An arginine on an exposed strand stood out at this site, a positive charge among mostly uncharged side chains. The target was a blue (type 1) copper domain-containing protein from Pseudomonadota, possibly a single domain of it, and the binder was a 93-residue minibinder. All structures and binding effects here were predictions, not experimental findings.

Target sequence: MSHESDGEDEDHHSEGGHQVSEGHGHDDSHADEAHHDSGIGKPGDANSVDRVISVVMDDTMRFIPDSFEVVAGETIQFYVVNQGKLAHEFVLGSAEEIKEHHELMKKFPGMEHDEPNSISLDTNGAGTVTWSFTNAGVVDIACLKPGHLEGGMKGSVTVQ

Starting binder: QKRHLRVLEVAQKLHDYMDKKKNATDDEALDFLKKNGVTVDDLVKVIEEELGVRLESKGLGEKVGYNMALYLAKNNPKKFKKAAKKKKKALAQ

Here is the predicted structure of the unmutated complex.
């Protein structure tokens, strides 16, 4: 009577259920990490991804592709690659969040931000943004390096 | 099936090769796959099956699709190691 109890290495069992919930106290001190489930969704669990979609960023100030369609409730992992020589970033947000962040970057161009809805990549860099699109609507994509959004570096996710 | 197992084994060999070679390029990794008879599409199919995900990189070039697939395999080593063992056992019977 054998069983496959090969020592379940569930290092990510419970994958931090408490890390993204509305926890009590200190859990809220990392709003950037526990990103509120606003109109654009919430940080996704990399162990529970529905689709992985490649996105290329380049020095023509473009995301390739720049338009995505998802179903409400899907968790998408964007695999983002910077094929340019300039630094670029991939930022998900509402129009208002993007506008606010864009204004901050104009005032403080050296400001760094480390949010689960974004990734900043140097030349030849690659990485991921994993996001759960919980609500129907449109989520904007932008690169907020100075001048890049104005150069057309934007996109959108249509959530249905 | 035998192809699925071979792809899993080649992916593991590639992972080990890349770890030893700190400055391995994307071209070297792609060449390794080619020499072992494994296409990007082979990797994609195996990864989709083992992770239960859909991979989308069409129109972005073979290197992008390959690098995405390699990233996913590298970040899920236990799943792919278990998959290889399971497939090998099934084929032996």
């Amino acid at each position: 009577m054998s069983h496959e109890s090969d020592g379940e290495d569930e290092d990510h069992h419970s994958e931090g259920g408490h890390q993204v919930s509305e926890g009590h106290g200190h859990d809220d001190s990392h709003a950037d990490e526990a990103h509120h489930d606003s109109g654009i969704g919430k940080p996704g669990d990399a162990n529970s991804v529905d689709r992985v979609i490649s996105v290329v960023m380049d020095d023509t100030m473009r995301f390739i592709p720049d338009s995505f369609e998802v179903v409400a409730g899907e968790t998408i992992q964007f695999y983002v690659v910077n094929q340019g020589k300039l630094a670029h970033e991939f930022v998900l947000g509402s129009a208002e969040e993007i506008k606010e962040h864009h204004e901050l970057m104009k005032k403080f161009p050296g400001m760094e931000h480390d949010e689960p809805n974004s990734i900043s990549l140097d030349t030849n860099g690659a990485g991921t943004v994993t996001w759960s699109f919980t609500n129907a609507g449109v989520v904007d994509i932008a690169c907020l390096k100075p001048g890049h959004l104005e150069g057309g570096m934007k996109g959108s996710v249509t959530v249905q | 099936q035998k192809r699925h197992l071979r792809v899993l084994e080649v992916a593991q060999k590639l992972h080990d090769y890349m770890d030893k070679k700190k400055n391995a390029t994307d071209d070297e990794a792609l060449d390794f796959l080619k020499k072992n008879g494994v296409t990007v599409d082979d990797l994609v199919k195996v990864i989709e099956e083992e992770l239960g995900v859909r991979l989308e990189s069409k129109g972005l070039g073979e290197k992008v699709g390959y690098n995405m697939a390699l990233y996913l395999a590298k970040n899920n080593p236990k799943k792919f190691k278990k998959a290889a063992k399971k497939k090998k056992k099934a084929l032996a019977q």

The binder's short strand, Arg54 to Glu56, paired through its backbone with the target's Asp50, Val52 and Ser54, while the following loop and helix covered the adjacent surface. Below, mutated residues are always the binder's, and the residues they touch are the target's.

The first mutant had alanine in place of Val53, proline in place of Lys58 and arginine in place of Lys79. The valine had rested on the target's Val49; neither lysine had a steady partner. Together the mutations were predicted to stabilize the complex, and this became the baseline. Ala53 touched Val49 and Asp50, Pro58 lay against Ile53 and Pro65, and Arg79 hydrogen-bonded to the Asn47 backbone. The binder's Ser57 also gained a hydrogen bond to Ser54. Proline may have steadied the loop, though no mutation was tested alone.

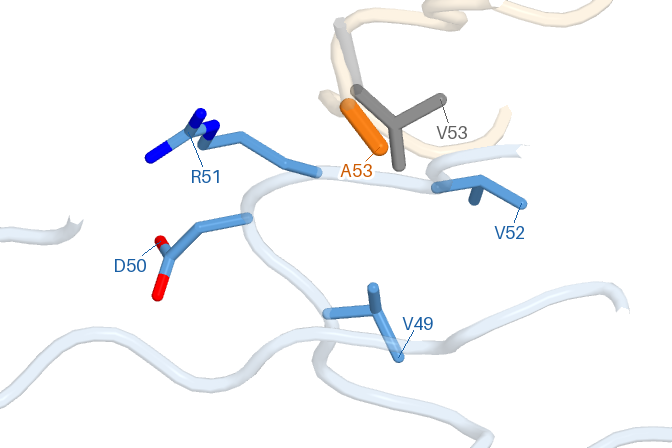
Alanine in place of Val53 near the target's Val49 and Asp50, with the old side chain gray, the new one orange and target residues blue. Here and below, any dashes link polar atoms that lie close in one sampled model; a bond that most other predictions lack is treated as absent in the text.

Next came valine in place of Ala53, lysine in place of Pro58 and glutamate in place of Ala84, undoing the first two changes and altering a noncontacting position. The modelled complex seemed more loosely bound. Val53 only grazed the target, Lys58 found no partner and the Ser57 hydrogen bond disappeared, suggesting that alanine, proline or both had helped.

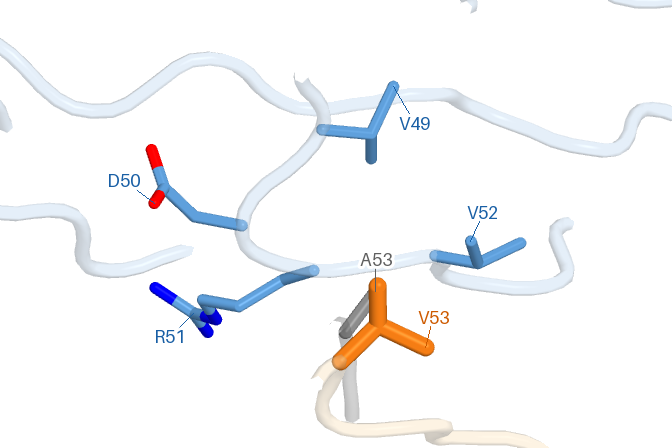
Valine in place of Ala53, beside the target's Val49 and Asp50.

Methionine in place of Glu56 removed a side chain that had formed a salt bridge with the target's Arg51 and leaned on Ile53. This mutant was expected to bind far less tightly than the baseline. It had no reliable docking position, probably because the charge pair helped hold the strands in register.

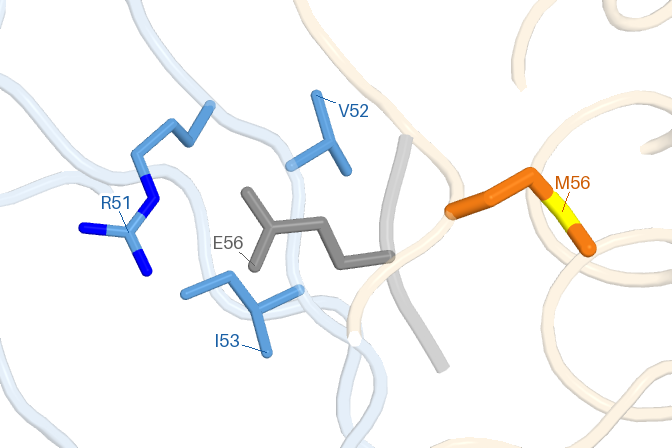
Methionine in place of Glu56, overlaid on the earlier pose, with the target's Arg51 and Ile53.

Another mutant combined lysine in place of Arg54, glutamine in place of Ser57, isoleucine in place of Pro58 and asparagine in place of Leu72. These positions had supplied strand pairing, the bond to Ser54, and packing on Ile53, Pro65 and Val52. The set was predicted to destabilize the complex greatly. No convincing pose emerged, and blame could not be apportioned.

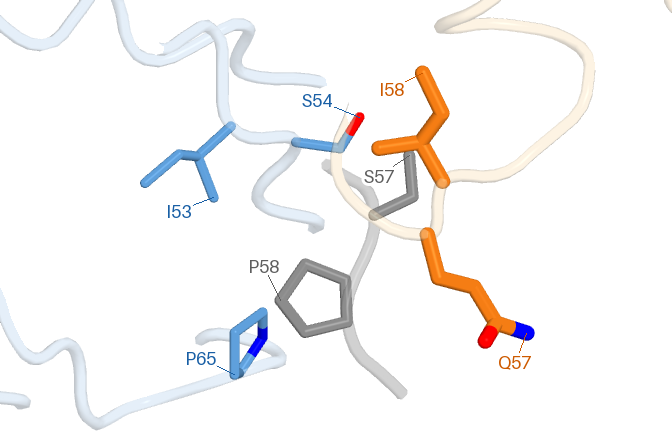
Isoleucine in place of Pro58 and glutamine in place of Ser57, overlaid on the earlier pose, with the target's Ile53, Ser54 and Pro65.

The helix then received phenylalanine in place of Asn67, tyrosine in place of Met68 and asparagine in place of Tyr71. All had been near the target's Tyr79, with Met68 also covering Val52 and Ser54, and Tyr71 reaching Gly127 and Thr128. The computed complex seemed far more loosely bound. Its arrangement was uncertain; two new rings may have crowded the surface as Tyr71's packing was lost.

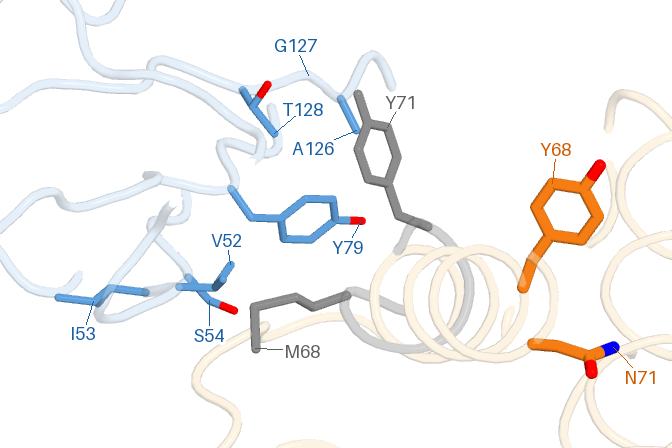
Tyrosine in place of Met68 and asparagine in place of Tyr71, overlaid on the earlier pose, with the target's Val52, Tyr79 and Thr128.

Leucine in place of Val64 enlarged a side chain resting on the target's Val56. Predicted binding was far weaker than the baseline's. Leucine kept that contact and added Ser54, so the contacts did not explain the loss; perhaps there was little room for extra bulk.

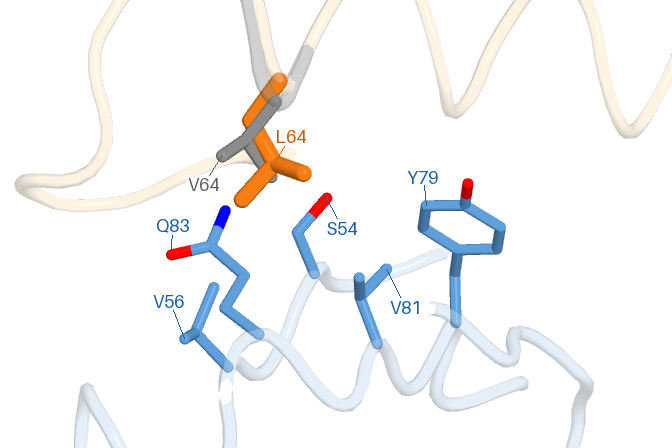
Leucine in place of Val64, beside the target's Ser54 and Val56.

Tyrosine in place of Glu56 exchanged Arg51's partner for an aromatic ring. This was predicted to destabilize the complex severely. The binder again lacked a settled position, suggesting that a ring could not substitute for the carboxylate.

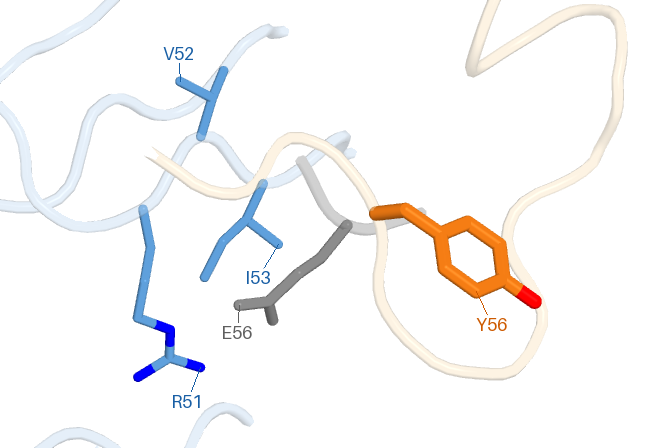
Tyrosine in place of Glu56, overlaid on the earlier pose, with the target's Arg51 and Ile53.

The following mutant had glutamine in place of Arg54, isoleucine in place of Leu55, aspartate in place of Glu56 and serine in place of Asn67. That changed the whole strand lying along Asp50 to Ser54, plus a residue brushing Tyr79. The modelled complex seemed much looser, with no trustworthy pose. Aspartate kept the charge but may have been too short, although the other mutations could equally have been responsible.

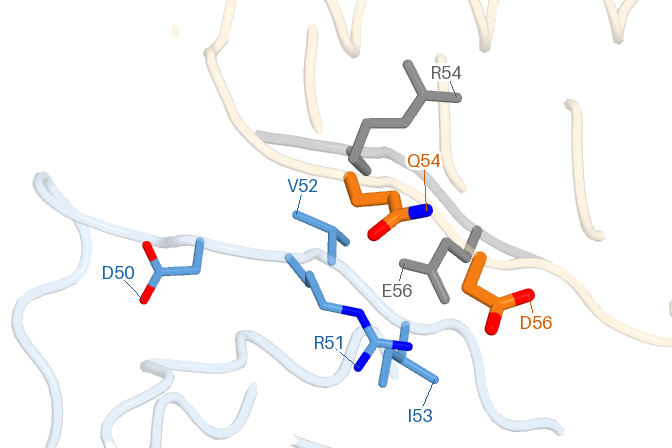
Aspartate in place of Glu56 and glutamine in place of Arg54, with the target's Asp50 to Ile53.

Valine in place of Glu56 came with phenylalanine in place of Leu60 and glutamine in place of Asn67. Besides the salt bridge, this altered the leucine nestled against the target's Ser54, Val56 and Ile64, and the light touch on Tyr79. The mutant was expected to bind far less tightly. It could not be placed with confidence, and losing the glutamate may have been enough.

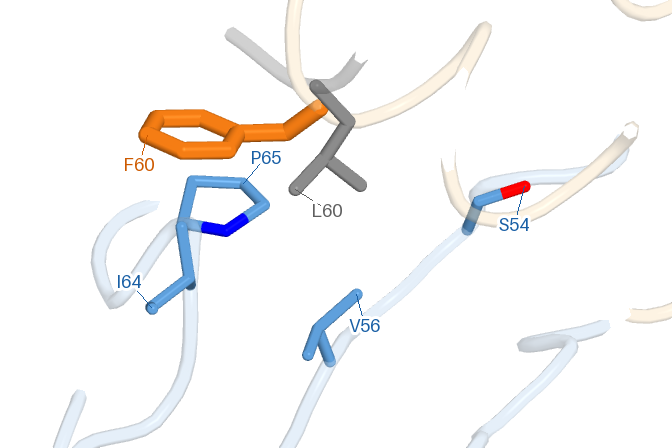
Phenylalanine in place of Leu60, with the target's Ser54, Val56 and Ile64.

Then came glutamate in place of Asp42, glutamate in place of Pro58, leucine in place of Ala69 and leucine in place of Lys87. Only the proline had touched the target, at Ile53 and Pro65. The combination was predicted to destabilize the complex greatly. None of the new residues made steady contact and the Ser57 bond vanished, outweighing, it seemed, new backbone bonds to the target's Ala46 and Tyr79. Losing proline was a plausible but unisolated cause.

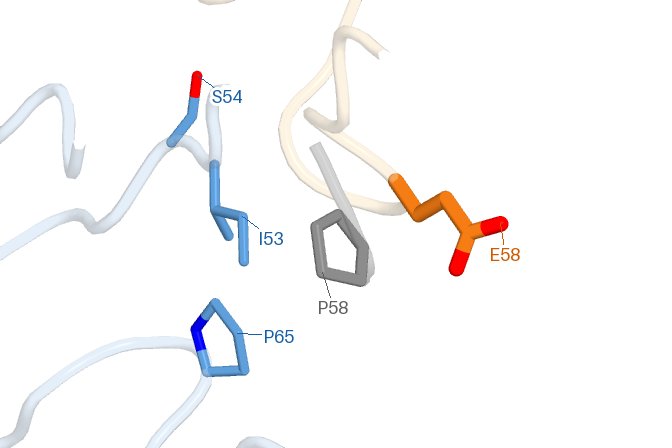
Glutamate in place of Pro58, near the target's Ile53 and Pro65.

Alanine in place of Pro77 changed a helix residue with no steady target contact. The computed complex seemed more tightly bound, and this mutant became the baseline. Alanine made no contact either; since it suits helices better than proline does, the benefit may have lain in the binder's own fold.

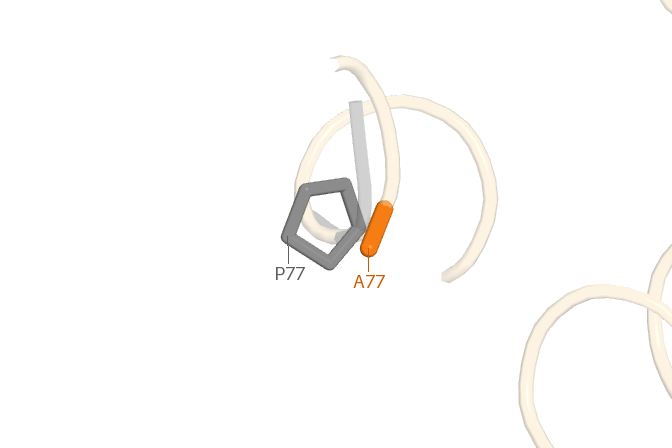
Alanine in place of Pro77, with no target residue close enough to draw.

The next mutant carried leucine in place of Gly52, serine in place of Arg54, glutamine in place of Glu56 and isoleucine in place of Leu60. Glycine had skimmed Val49 and Asp50; the others provided strand pairing, the salt bridge and packing around Val56. Binding was expected to be far weaker. No dependable pose was found, consistent with a need for charge at position 56, though other causes remained possible.

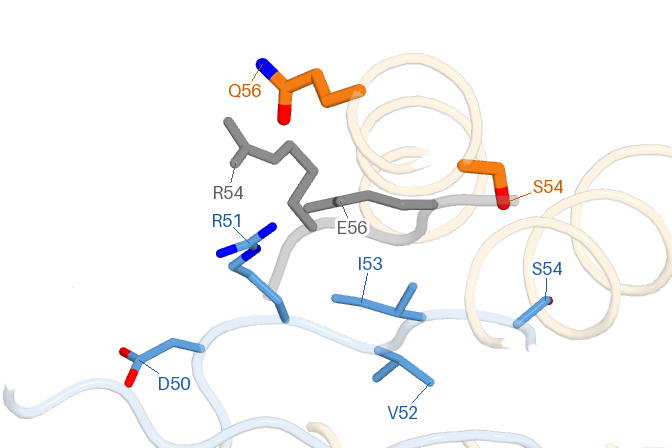
Glutamine in place of Glu56 and serine in place of Arg54, overlaid on the earlier pose, with the target's Asp50 to Ser54.

Lysine in place of Val44 and phenylalanine in place of Tyr66, both noncontacting, accompanied glutamine in place of Asn67 and glutamine in place of Met68. Asn67 had brushed Tyr79, while Met68 had covered Val52, Ser54 and Tyr79. The set was predicted to stabilize the complex and became the baseline. Gln67 now packed against Tyr79. Gln68 still lay on Val52 and Tyr79 but also hydrogen-bonded to Ser54 and the Val52 backbone. An amide plausibly suited this partly polar patch, though its contribution was not separated.

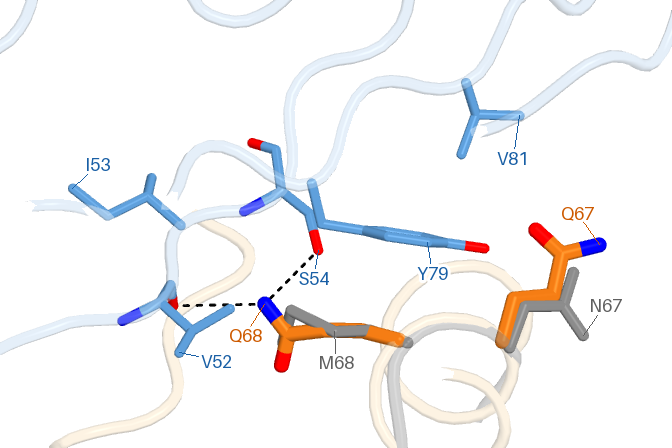
Glutamine in place of both Met68 and Asn67, with the target's Val52, Ser54 and Tyr79.

Aspartate in place of Leu55, threonine in place of Ser57 and isoleucine in place of Leu60 altered contacts with the target's Val52, Ser54, Val56 and Ile64. The modelled complex seemed far more loosely bound. Asp55 scarcely reached Val52, Thr57 traded its hydrogen bond for contact with Pro65, and Ile60 kept only Val56. Strand pairing was partly lost, perhaps because aspartate suits neither strands nor a nonpolar neighbour.

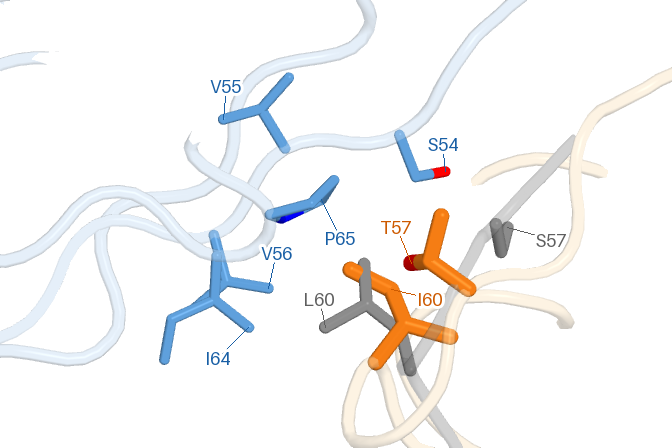
Isoleucine in place of Leu60 and threonine in place of Ser57, with the target's Ser54, Val56, Ile64 and Pro65.

Histidine in place of Gln68 replaced the amide bonded to Ser54 and the Val52 backbone. This mutant was expected to bind far less tightly. Histidine kept the Ser54 bond and packed more widely, but the Val52 backbone bond was lost, as was Arg79's bond to Asn47. A rigid ring apparently fitted less well than a flexible chain.

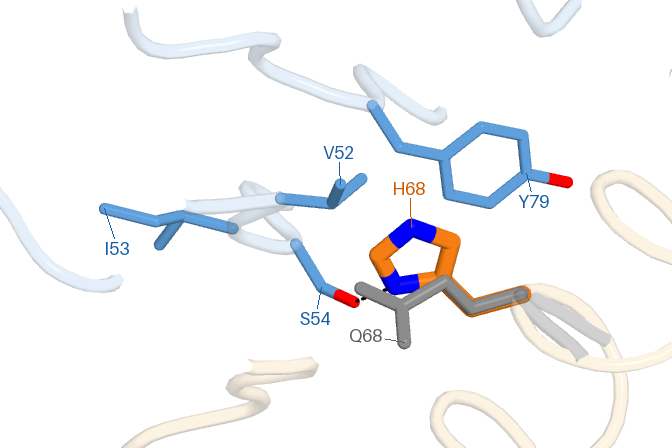
Histidine in place of Gln68, with the old binder overlaid on the new pose, beside the target's Val52, Ser54 and Tyr79.

The loop then took asparagine in place of Ser57, tryptophan in place of Pro58 and phenylalanine in place of Leu60, where it had met the target's Ile53, Ser54, Val56, Ile64 and Pro65. The change was predicted to destabilize the complex greatly. Asn57 kept the hydrogen bond and Phe60 added Pro65, but Trp58 lost Ile53 and the binder's Val64 left Val56. The rings may have propped the surfaces apart.

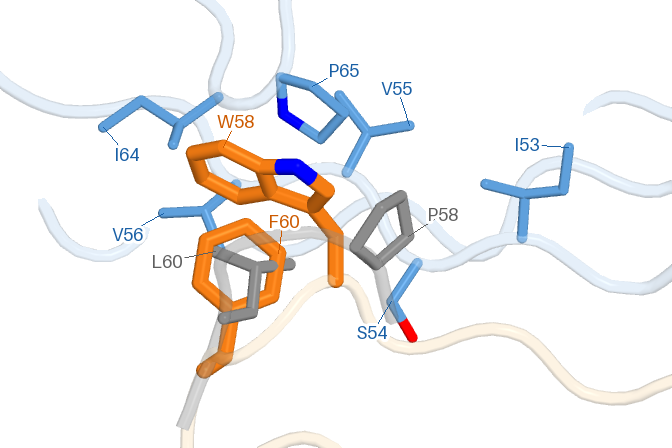
Phenylalanine in place of Leu60 and tryptophan in place of Pro58, with the target's Ile53, Val56, Ile64 and Pro65.

Arginine in place of Ala53, methionine in place of Glu56 and methionine in place of Val64 changed the partners of the target's Val49, Arg51 and Val56. The computed complex seemed far looser. Its pose was unresolved, as it had been with Met56 alone.

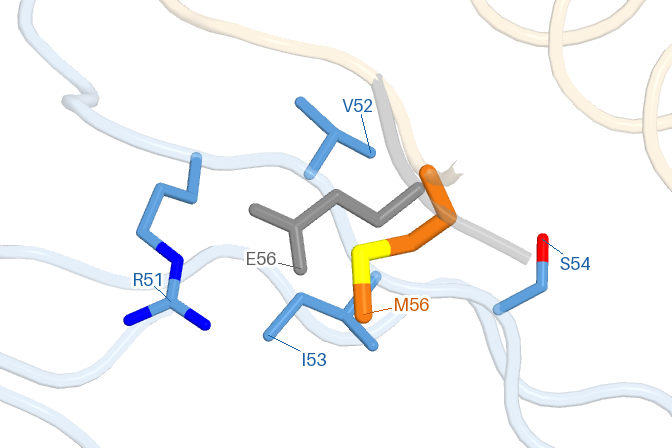
Methionine in place of Glu56, overlaid on the earlier pose, with the target's Arg51 to Ser54.

The best design overall therefore carried Lys44, Ala53, Pro58, Phe66, Gln67, Gln68, Ala77 and Arg79. It was predicted to bind far better than the start, with a confidently modelled interface.

Final binder: QKRHLRVLEVAQKLHDYMDKKKNATDDEALDFLKKNGVTVDDLKKVIEEELGARLESPGLGEKVGFQQALYLAKNNAKRFKKAAKKKKKALAQ

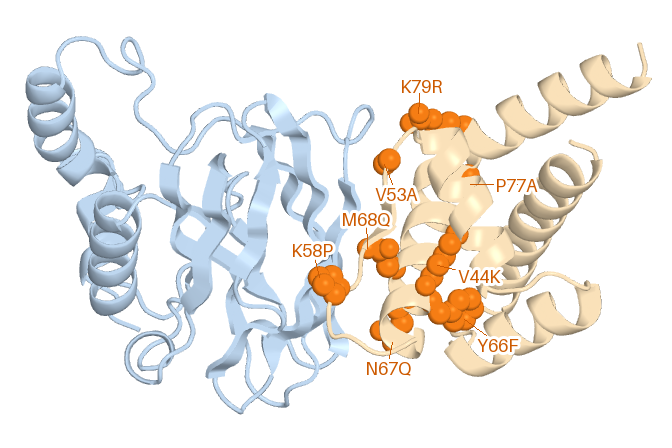
The final complex, with the target pale blue, the binder pale orange and side chains differing from the start as orange spheres.

The predictions favored a binder strand paired with the target's Asp50 to Ser54, with glutamate at position 56 facing Arg51, and Leu55 and Leu72 covering Val52. They favored modest aliphatic side chains, Leu60 and Val64, over the target's Val56, and a flexible amide at 68 reaching Ser54 and the Val52 backbone. Less separately tested were Ala53, Ser57 and Pro58 in the loops, Gln67 and Tyr71 against the target's Tyr79, and Arg79 reaching Asn47. Away from the interface, alanine was preferred to proline at 77. The changes to avoid were removing the charge at 56, enlarging 64, putting a ring at 68 and, more tentatively, replacing Pro58 or Leu60.